The target was the 3-phenylpropionate dioxygenase ferredoxin subunit from Actinomycetota.

Target sequence: MTAMAESEHLVRVCPVGDLAPGNVKRVDVDPPIAVYNIDGSFYATADWCTHDRSSLADEGFIENGQVECGWHFAKFCVRTGAVTAPPAVQPLATYSVQVIDDVVYVDVTG

Starting minibinder: SIEELRRLYDELARELRENIKIVEELLRRYPDDEEVQKALRRDERRLYYLMMYKDQFDAGEISEEQVRRIIERQSILLEKSIREMKEVEERHAQ

Predicted starting complex, target first:
């Protein structure tokens, strides 16, 4: 029961095997979250690009630990949310990710 | 050339419209399929932005390099959407 109560901020994303390296999955919370697999490690950021509000999970491209917006090509570090290429100015919010029993969870509070 | 970029852009938009028709038909057949519901909203949003950026390109407000990147990236995403909808059809056939 305690583990279930402590999970109220954790949202189930998918089994580990369903999010292969180099891929990203959108979590449909409000605001939405993008969850990335970078070489076997999982990270999460806000899903909306801070420049044009496009979906990074649906529209973005991942390269070298960065996600690139598909419309104006702003780039962000997936681990830190930092802007790494213009035209974006504001960083992405980031969220903690846990893997429990081979299932990926994101902490929607950060 | 700029003329070739316009042709490729128009072709992409036409192909996206065709895929939207396919997704609409799938939604008619399987109205409760959440993957199809999401795909329709996503593809319609992509078409909206594609046409908005086409207007900016025609007005000289965005560069040829940006347009080339849009074509490249959105073609990849469209191919993925087409493949995903084929998988949906196969799932329902089983």
């Amino acid at each position: 029961m305690t583990a279930m109560a402590e999970s109220e901020h954790l949202v189930r994303v998918c089994p580990v095997g369903d999010l292969a390296p180099g891929n990203v999955k959108r979590v449909d919370v409000d605001p939405p979250i993008a969850v990335y697999n970078i070489d076997g490690s999982f990270y999460a950021t806000a899903d909306w690009c801070t420049h044009d509000r496009s979906s990074l999970a649906d529209e973005g491209f991942i390269e070298n630990g960065q996600v690139e917006c598909g419309w104006h090509f702003a780039k962000f570090c997936v681990r830190t949310g930092a802007v790494t290429a213009p035209p974006a100015v504001q960083p992405l919010a980031t969220y903690s990710v846990q893997v429990i029993d081979d299932v990926v969870y994101v902490d929607v509070t950060g | 050339s700029i003329e070739e970029l316009r042709r490729l852009y128009d072709e992409l938009a036409r192909e996206l419209r065709e895929n939207i028709k396919i997704v609409e038909e799938l939604l008619r057949r399987y109205p409760d399929d959440e993957e199809v519901q999401k795909a329709l909203r996503r593809d319609e949003r992509r078409l909206y932005y594609l046409m908005m950026y086409k207007d900016q390109f025609d007005a000289g407000e965005i560069s040829e390099e940006q347009v080339r990147r849009i074509i490249e990236r959105q073609s990849i995403l469209l191919e993925k959407s087409i493949r995903e909808m084929k998988e949906v059809e196969e799932r329902h056939a089983q």

All structures and binding effects described here were computed rather than measured, and may be mistaken.

The first candidate carried the binder mutations Y49I, Y53F and R69K, and it outperformed the starting design in silico. I49 still lay against target W71, and K69 kept the arginine's salt bridge to target E68. F53 remained on target W71 and H72, although removing the hydroxyl ended a hydrogen bond to H72. Elsewhere, binder I70 reached target F73, and binder Q74 lost its hydrogen bond to target E59. A less polar surface may have suited this aromatic patch, and all three mutations were carried forward.

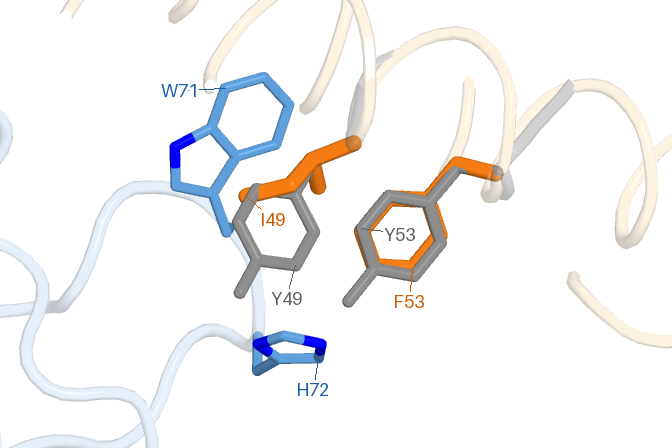
Y53F and Y49I beside target W71 and H72, with old side chains in gray, new ones in orange and target residues in blue. The close-ups each come from a single predicted structure, whose polar contacts are dashed; only those that persist from model to model count as bonds in the text.

With R46Q, K54A and Q56E added, predicted affinity fell sharply, and the binder could not be placed reliably on the target. Of the three original residues, only R46 had made steady contacts: a salt bridge to target E59, a hydrogen bond to the D58 backbone and packing against W71. Losing its charge is a plausible cause, though every mutation in the set made the binder more negative opposite an acidic site.

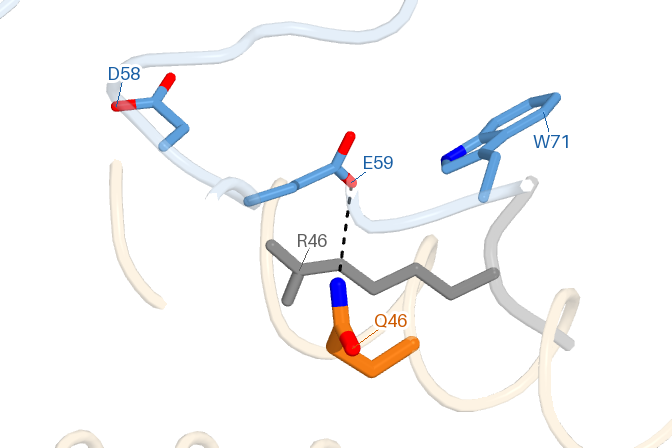
R46Q with target D58, E59 and W71.

The pair R46W and Q74V was far inferior by the score to the best design so far. No dependable complex emerged. Tryptophan could not reproduce the salt bridge from binder R46 to target E59, and valine shortened a side chain that had rested on target W71. Either change could have been responsible, and neither was kept.

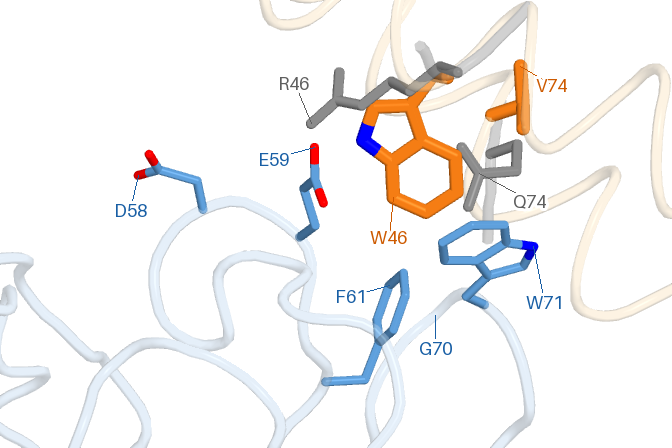
R46W and Q74V among target D58, E59, F61, G70 and W71.

Predicted affinity rose when Q66F and Q74R were introduced into the third helix. Binder Q66 had lacked a steady partner, whereas F66 settled against target F73. R74 replaced the glutamine's simple packing on target W71 with hydrogen bonds to the backbone of G70 and W71, a natural role for a long side chain rich in donors. Binder R45 also gained a salt bridge to target D52, while binder K38 lost its bridge to target D28 and binder R46 its bond to target D58. The two mutations shared the credit, and this became the best design so far.

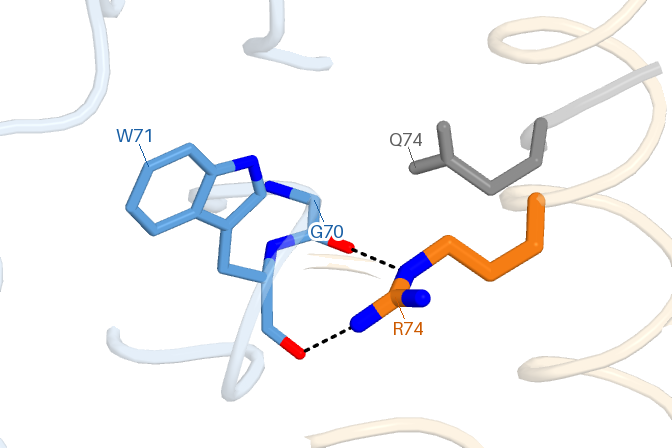
Q74R next to target G70 and W71.

A candidate combining Y9L, K69R and R74Q underperformed by a wide margin in silico. Binder position 9 had no steady contact in either form, and R69 preserved the salt bridge to target E68. Q74, however, only grazed target G70, where the arginine had bonded to the loop backbone, and the bridge from binder R45 to target D52 disappeared. The contacts pointed to position 74 as the likeliest source of the loss.

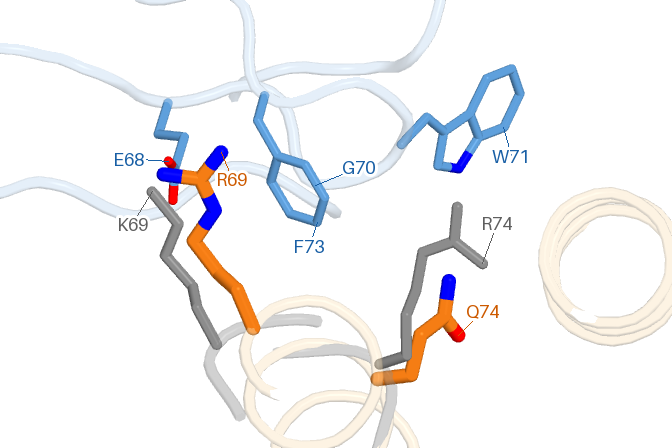
K69R and R74Q with target E68, G70, W71 and F73.

When R74Q was instead paired with F66M, predicted affinity was lower than that of the best design so far. Methionine maintained the packing on target F73, but Q74 made only glancing contact with target G70 and W71. The same backbone hydrogen bonds had now gone missing in two inferior candidates, which strengthened the inference that they mattered. Binder F66 and R74 stayed.

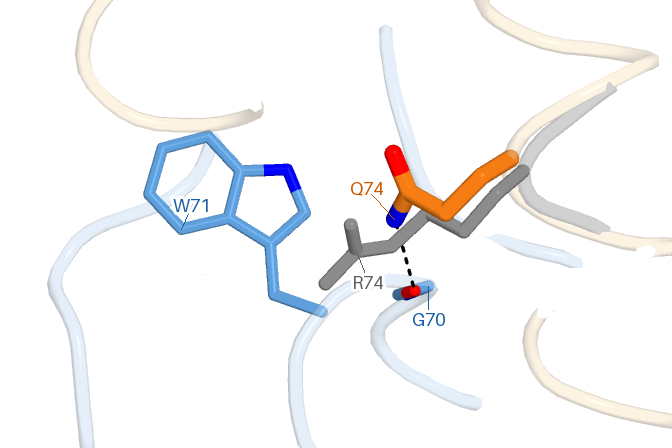
R74Q beside target G70 and W71.

The set R73K, R74K and I76N was predicted to be severely damaging, and it left the binding mode unresolved. Binder R73 had bridged target E63 and E68 while lying against F61 and F73, and binder I76 had also covered target F61. Lysine retains arginine's charge but lacks the flat guanidinium group that can bond in several directions and rest on a ring. Charge alone may therefore have been insufficient at 73 or 74, although the polar asparagine at 76 offered another explanation.

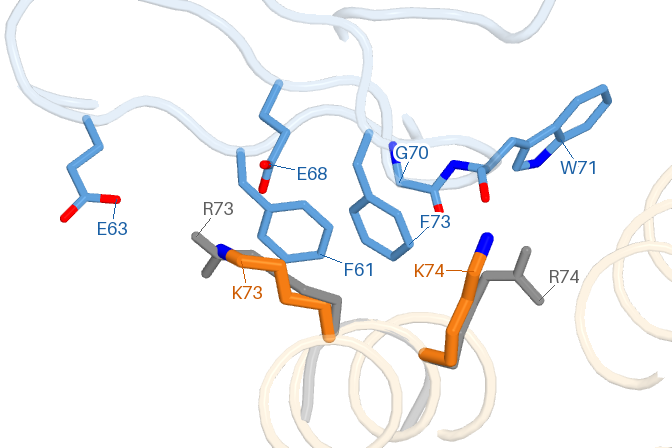
R73K and R74K laid onto the earlier complex, with target F61, E63, E68, G70, W71 and F73.

The single mutation F53T was predicted to be tolerated, leaving the design about level. Binder F53 had by now been resting on target F73, and the smaller threonine found no lasting partner. Other contacts shifted: binder R46 regained its bond to the target D58 backbone and binder K38 its bridge to target D28, while binder I49 left target H72. These exchanges may have offset one another. With no advantage in view, phenylalanine was retained.

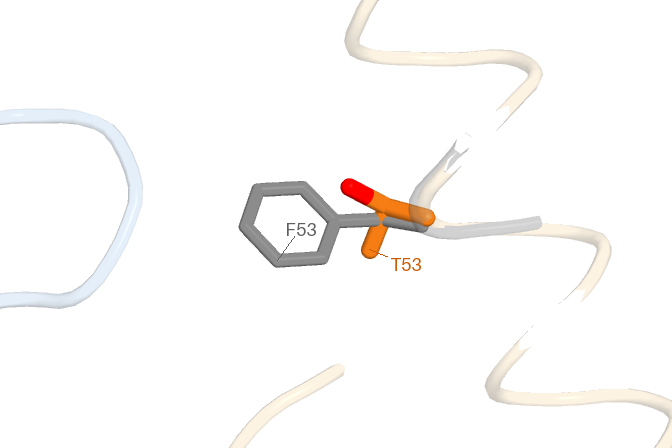
F53T, with no target residue near enough to be drawn.

Predicted affinity dropped steeply with R46N and L77H, and no trustworthy arrangement of the two proteins was found. Both original residues had met target E59, R46 through a salt bridge and L77 through packing that extended to target F61 and G70. A short neutral amide and a polar ring were probably poor substitutes, though their effects could not be separated.

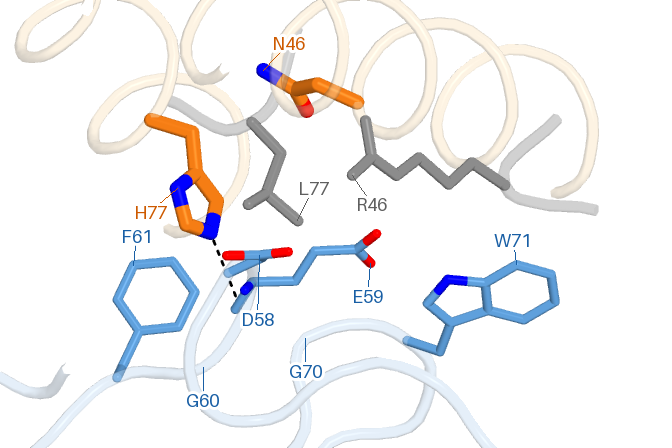
L77H and R46N among target D58, E59, G60, F61, G70 and W71.

On its own, I49Y restored the starting tyrosine and was far superior by the score. Isoleucine had touched target W71 and H72, whereas tyrosine lay on W71 alone. Binder R46 recovered its hydrogen bond to the target D58 backbone and its packing on E59, and binder K38 again paired with target D28, but binder R45 released target D52 and W71. The ring may have favored a seating that suited R46, although this trade of contacts did not readily explain so large a gain. The candidate became the best design so far.

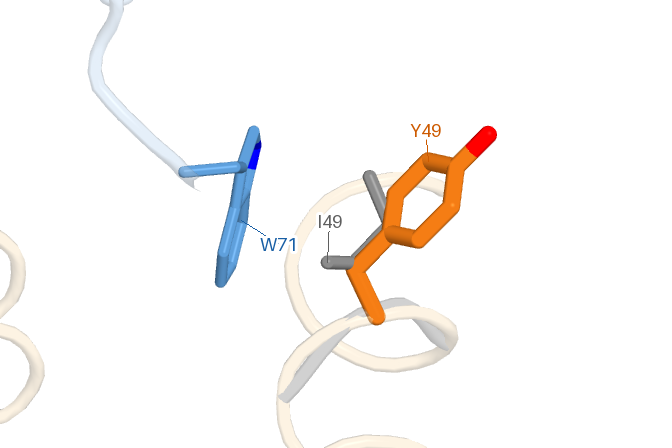
I49Y beside target W71.

Next came R46K, Y49I and M52E, and predicted affinity was higher again. K46 kept the salt bridge to target E59 and the contact with W71, giving up the backbone bond to D58. I49 spanned target W71 and H72, while binder E52 merely brushed H72. Binder R42 and R45 both came to lie on target W71, and R45 renewed its bridge to target D52, as binder F53 left W71. The second helix seemed to have found another way to enclose the tryptophan, and all three mutations were adopted together.

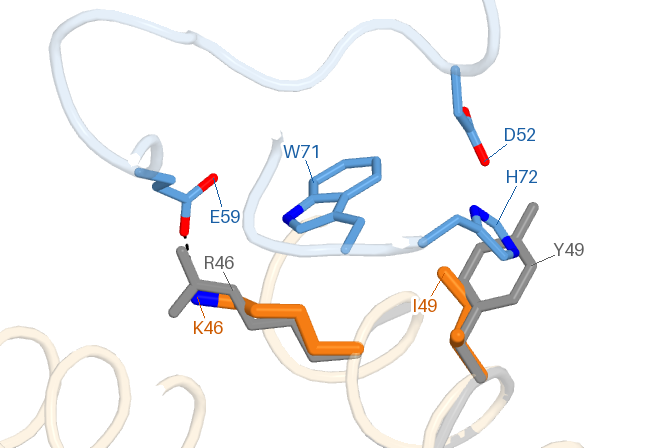
R46K and Y49I with target D52, E59, W71 and H72.

The candidate bearing K69Q, R74F and L77F greatly underperformed that design in silico. Q69 offered target E68 a hydrogen bond in place of a salt bridge. F74 met target F73 but had no side-chain donor for the backbone of G70 and W71. F77 held none of the leucine's contacts with target E59, F61 and G70, showing that a larger hydrophobic residue need not pack more extensively. Any of these losses could have contributed.

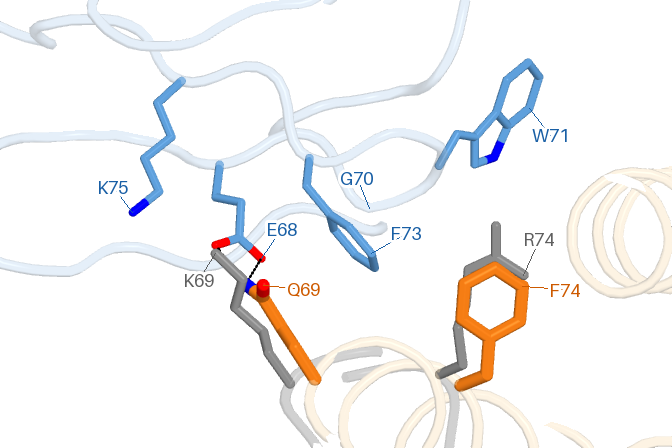
R74F and K69Q with target E68, G70, W71, F73 and K75.

Together, K46R, F53V and K69N gave a much lower predicted affinity and no convincing model of the complex. Arginine had served at binder position 46 before, and a small residue had been tolerated at 53, so suspicion fell on the removal of the salt bridge from binder K69 to target E68. Those precedents came from other backgrounds, however, and binder F53 had been covering both target H72 and F73 in this one.

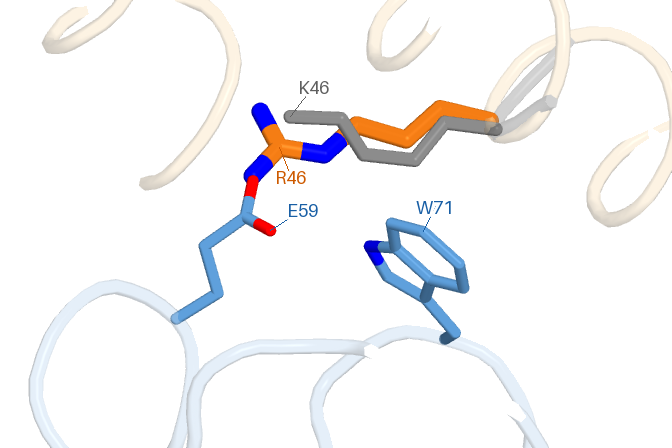
K46R laid onto the earlier complex, beside target E59 and W71.

Predicted affinity was essentially unchanged by R42L, R74Y and K80M. L42 leaned on target W71 as the arginine had, while M80 lost the lysine's hydrogen bond to the target D58 backbone. Y74 still bonded to the backbone of target W71 and added packing on W71 and F73. Set beside the glutamine and phenylalanine variants, this suggested that reaching the backbone with a donor mattered more at 74 than carrying a charge. The mutations were not carried forward.

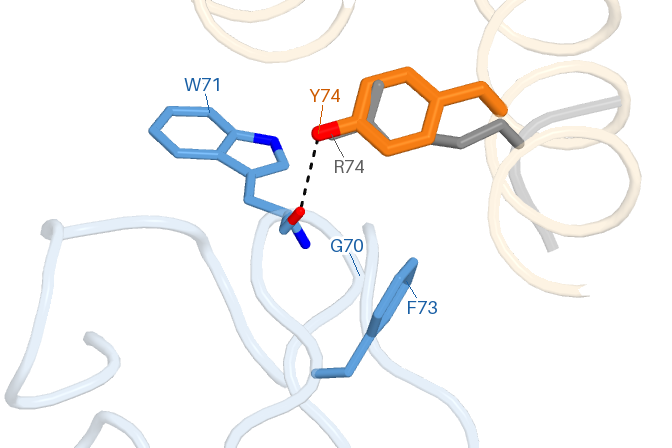
R74Y with target G70, W71 and F73.

Introducing R73V and L77E was predicted to be highly damaging, and the binder's position became uncertain. Valine could not replace the salt bridges from binder R73 to target E63 and E68. Glutamate put a negative charge where leucine had lain against target F61 and the acidic E59. Lost attraction and new repulsion were both plausible causes.

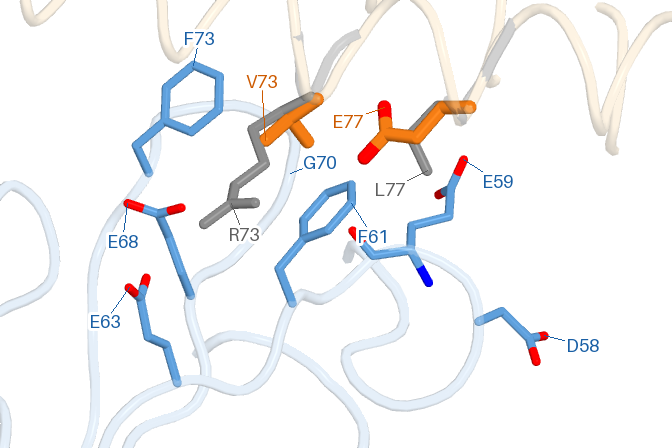
R73V and L77E laid onto the earlier complex, with target D58, E59, F61, E63, E68, G70 and F73.

The combination I49R, F53Y and K80Q proved far inferior by the score, with no reliable bound structure. Binder I49 and F53 had covered target W71, H72 and F73 between them, and binder K80 had bonded to the target D58 backbone. Since the starting design had accommodated Y53, and another candidate had lost the K80 bond without net cost, the long, charged arginine at 49 was the leading suspect.

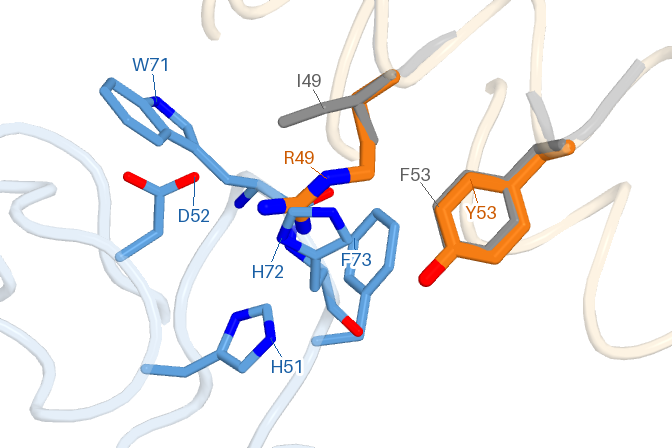
F53Y and I49R laid onto the earlier complex, with target H51, D52, W71, H72 and F73.

I49Y was then tried alone in the binder containing K46 and E52, and predicted affinity fell a long way. This time the tyrosine touched target H72 and missed W71, and binder L77 lost contact with target G70. The same mutation had been strongly favorable alongside binder R46 and M52. Because the two backgrounds differed only at those positions, one or both evidently determined its effect, perhaps by altering how the helix sat against the tryptophan. Isoleucine was retained.

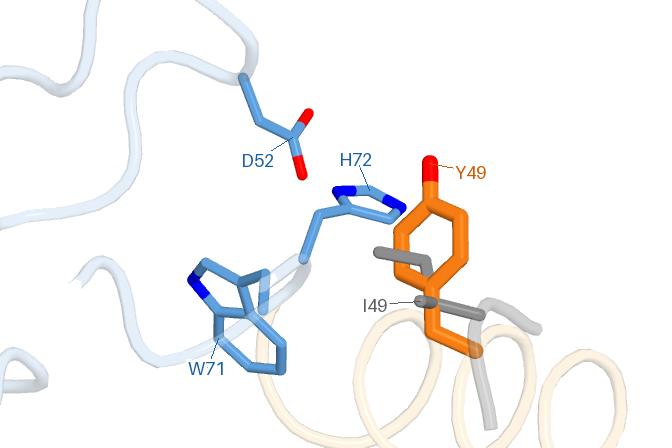
I49Y with target D52, W71 and H72.

The best design overall was thus the one produced by R46K, Y49I and M52E, which also inherited Y53F, Q66F, R69K and Q74R. It far outperformed the starting design in silico, and its interface was modelled with confidence.

Final sequence: SIEELRRLYDELARELRENIKIVEELLRRYPDDEEVQKALRRDERKLYILMEFKDQFDAGEISEEFVRKIIERRSILLEKSIREMKEVEERHAQ

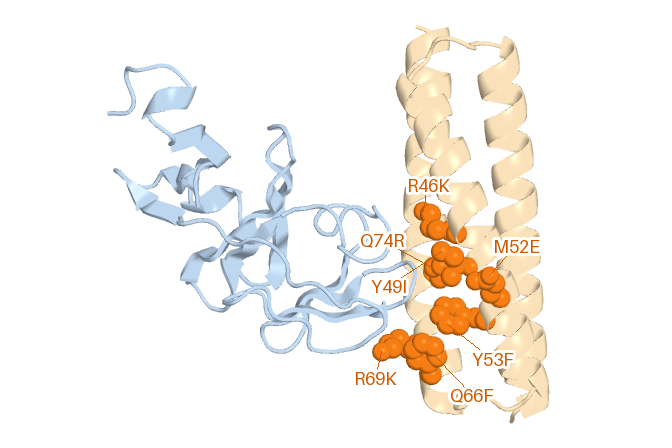
The whole final complex, with the target in pale blue, the binder in pale orange and side chains that differ from the start as orange spheres.

The predictions favored a binder that covered the target's aromatic residues while meeting the surrounding acids with positive side chains. On the binder's second helix, R42, R45, K46 and I49 gathered around target W71, with R45 paired to target D52 and a basic residue at 46 paired to target E59. Position 49 called for a side chain that packed on W71: tyrosine was preferred alongside binder R46 and M52, and isoleucine alongside K46 and E52. Binder F53, F66 and I70 covered target F73, although the ring at 53 was dispensable in the one background where it was changed alone.

On the third helix, the preferred arrangement had a basic residue at 69 facing target E68, arginine at 73 spanning target E63 and E68, and aliphatic residues at 76 and 77 on target F61. Position 74 did best with a long donor, arginine or possibly tyrosine, that reached the target backbone at W71. The changes to avoid, inferred mostly from grouped mutations, were removing the positive charge at 46, 69 or 73, placing polar residues at 76 or 77 or an aromatic ring at 77, and giving up the backbone bond at 74. A residue favored at 49 could not be assumed to remain so once its neighbors had changed.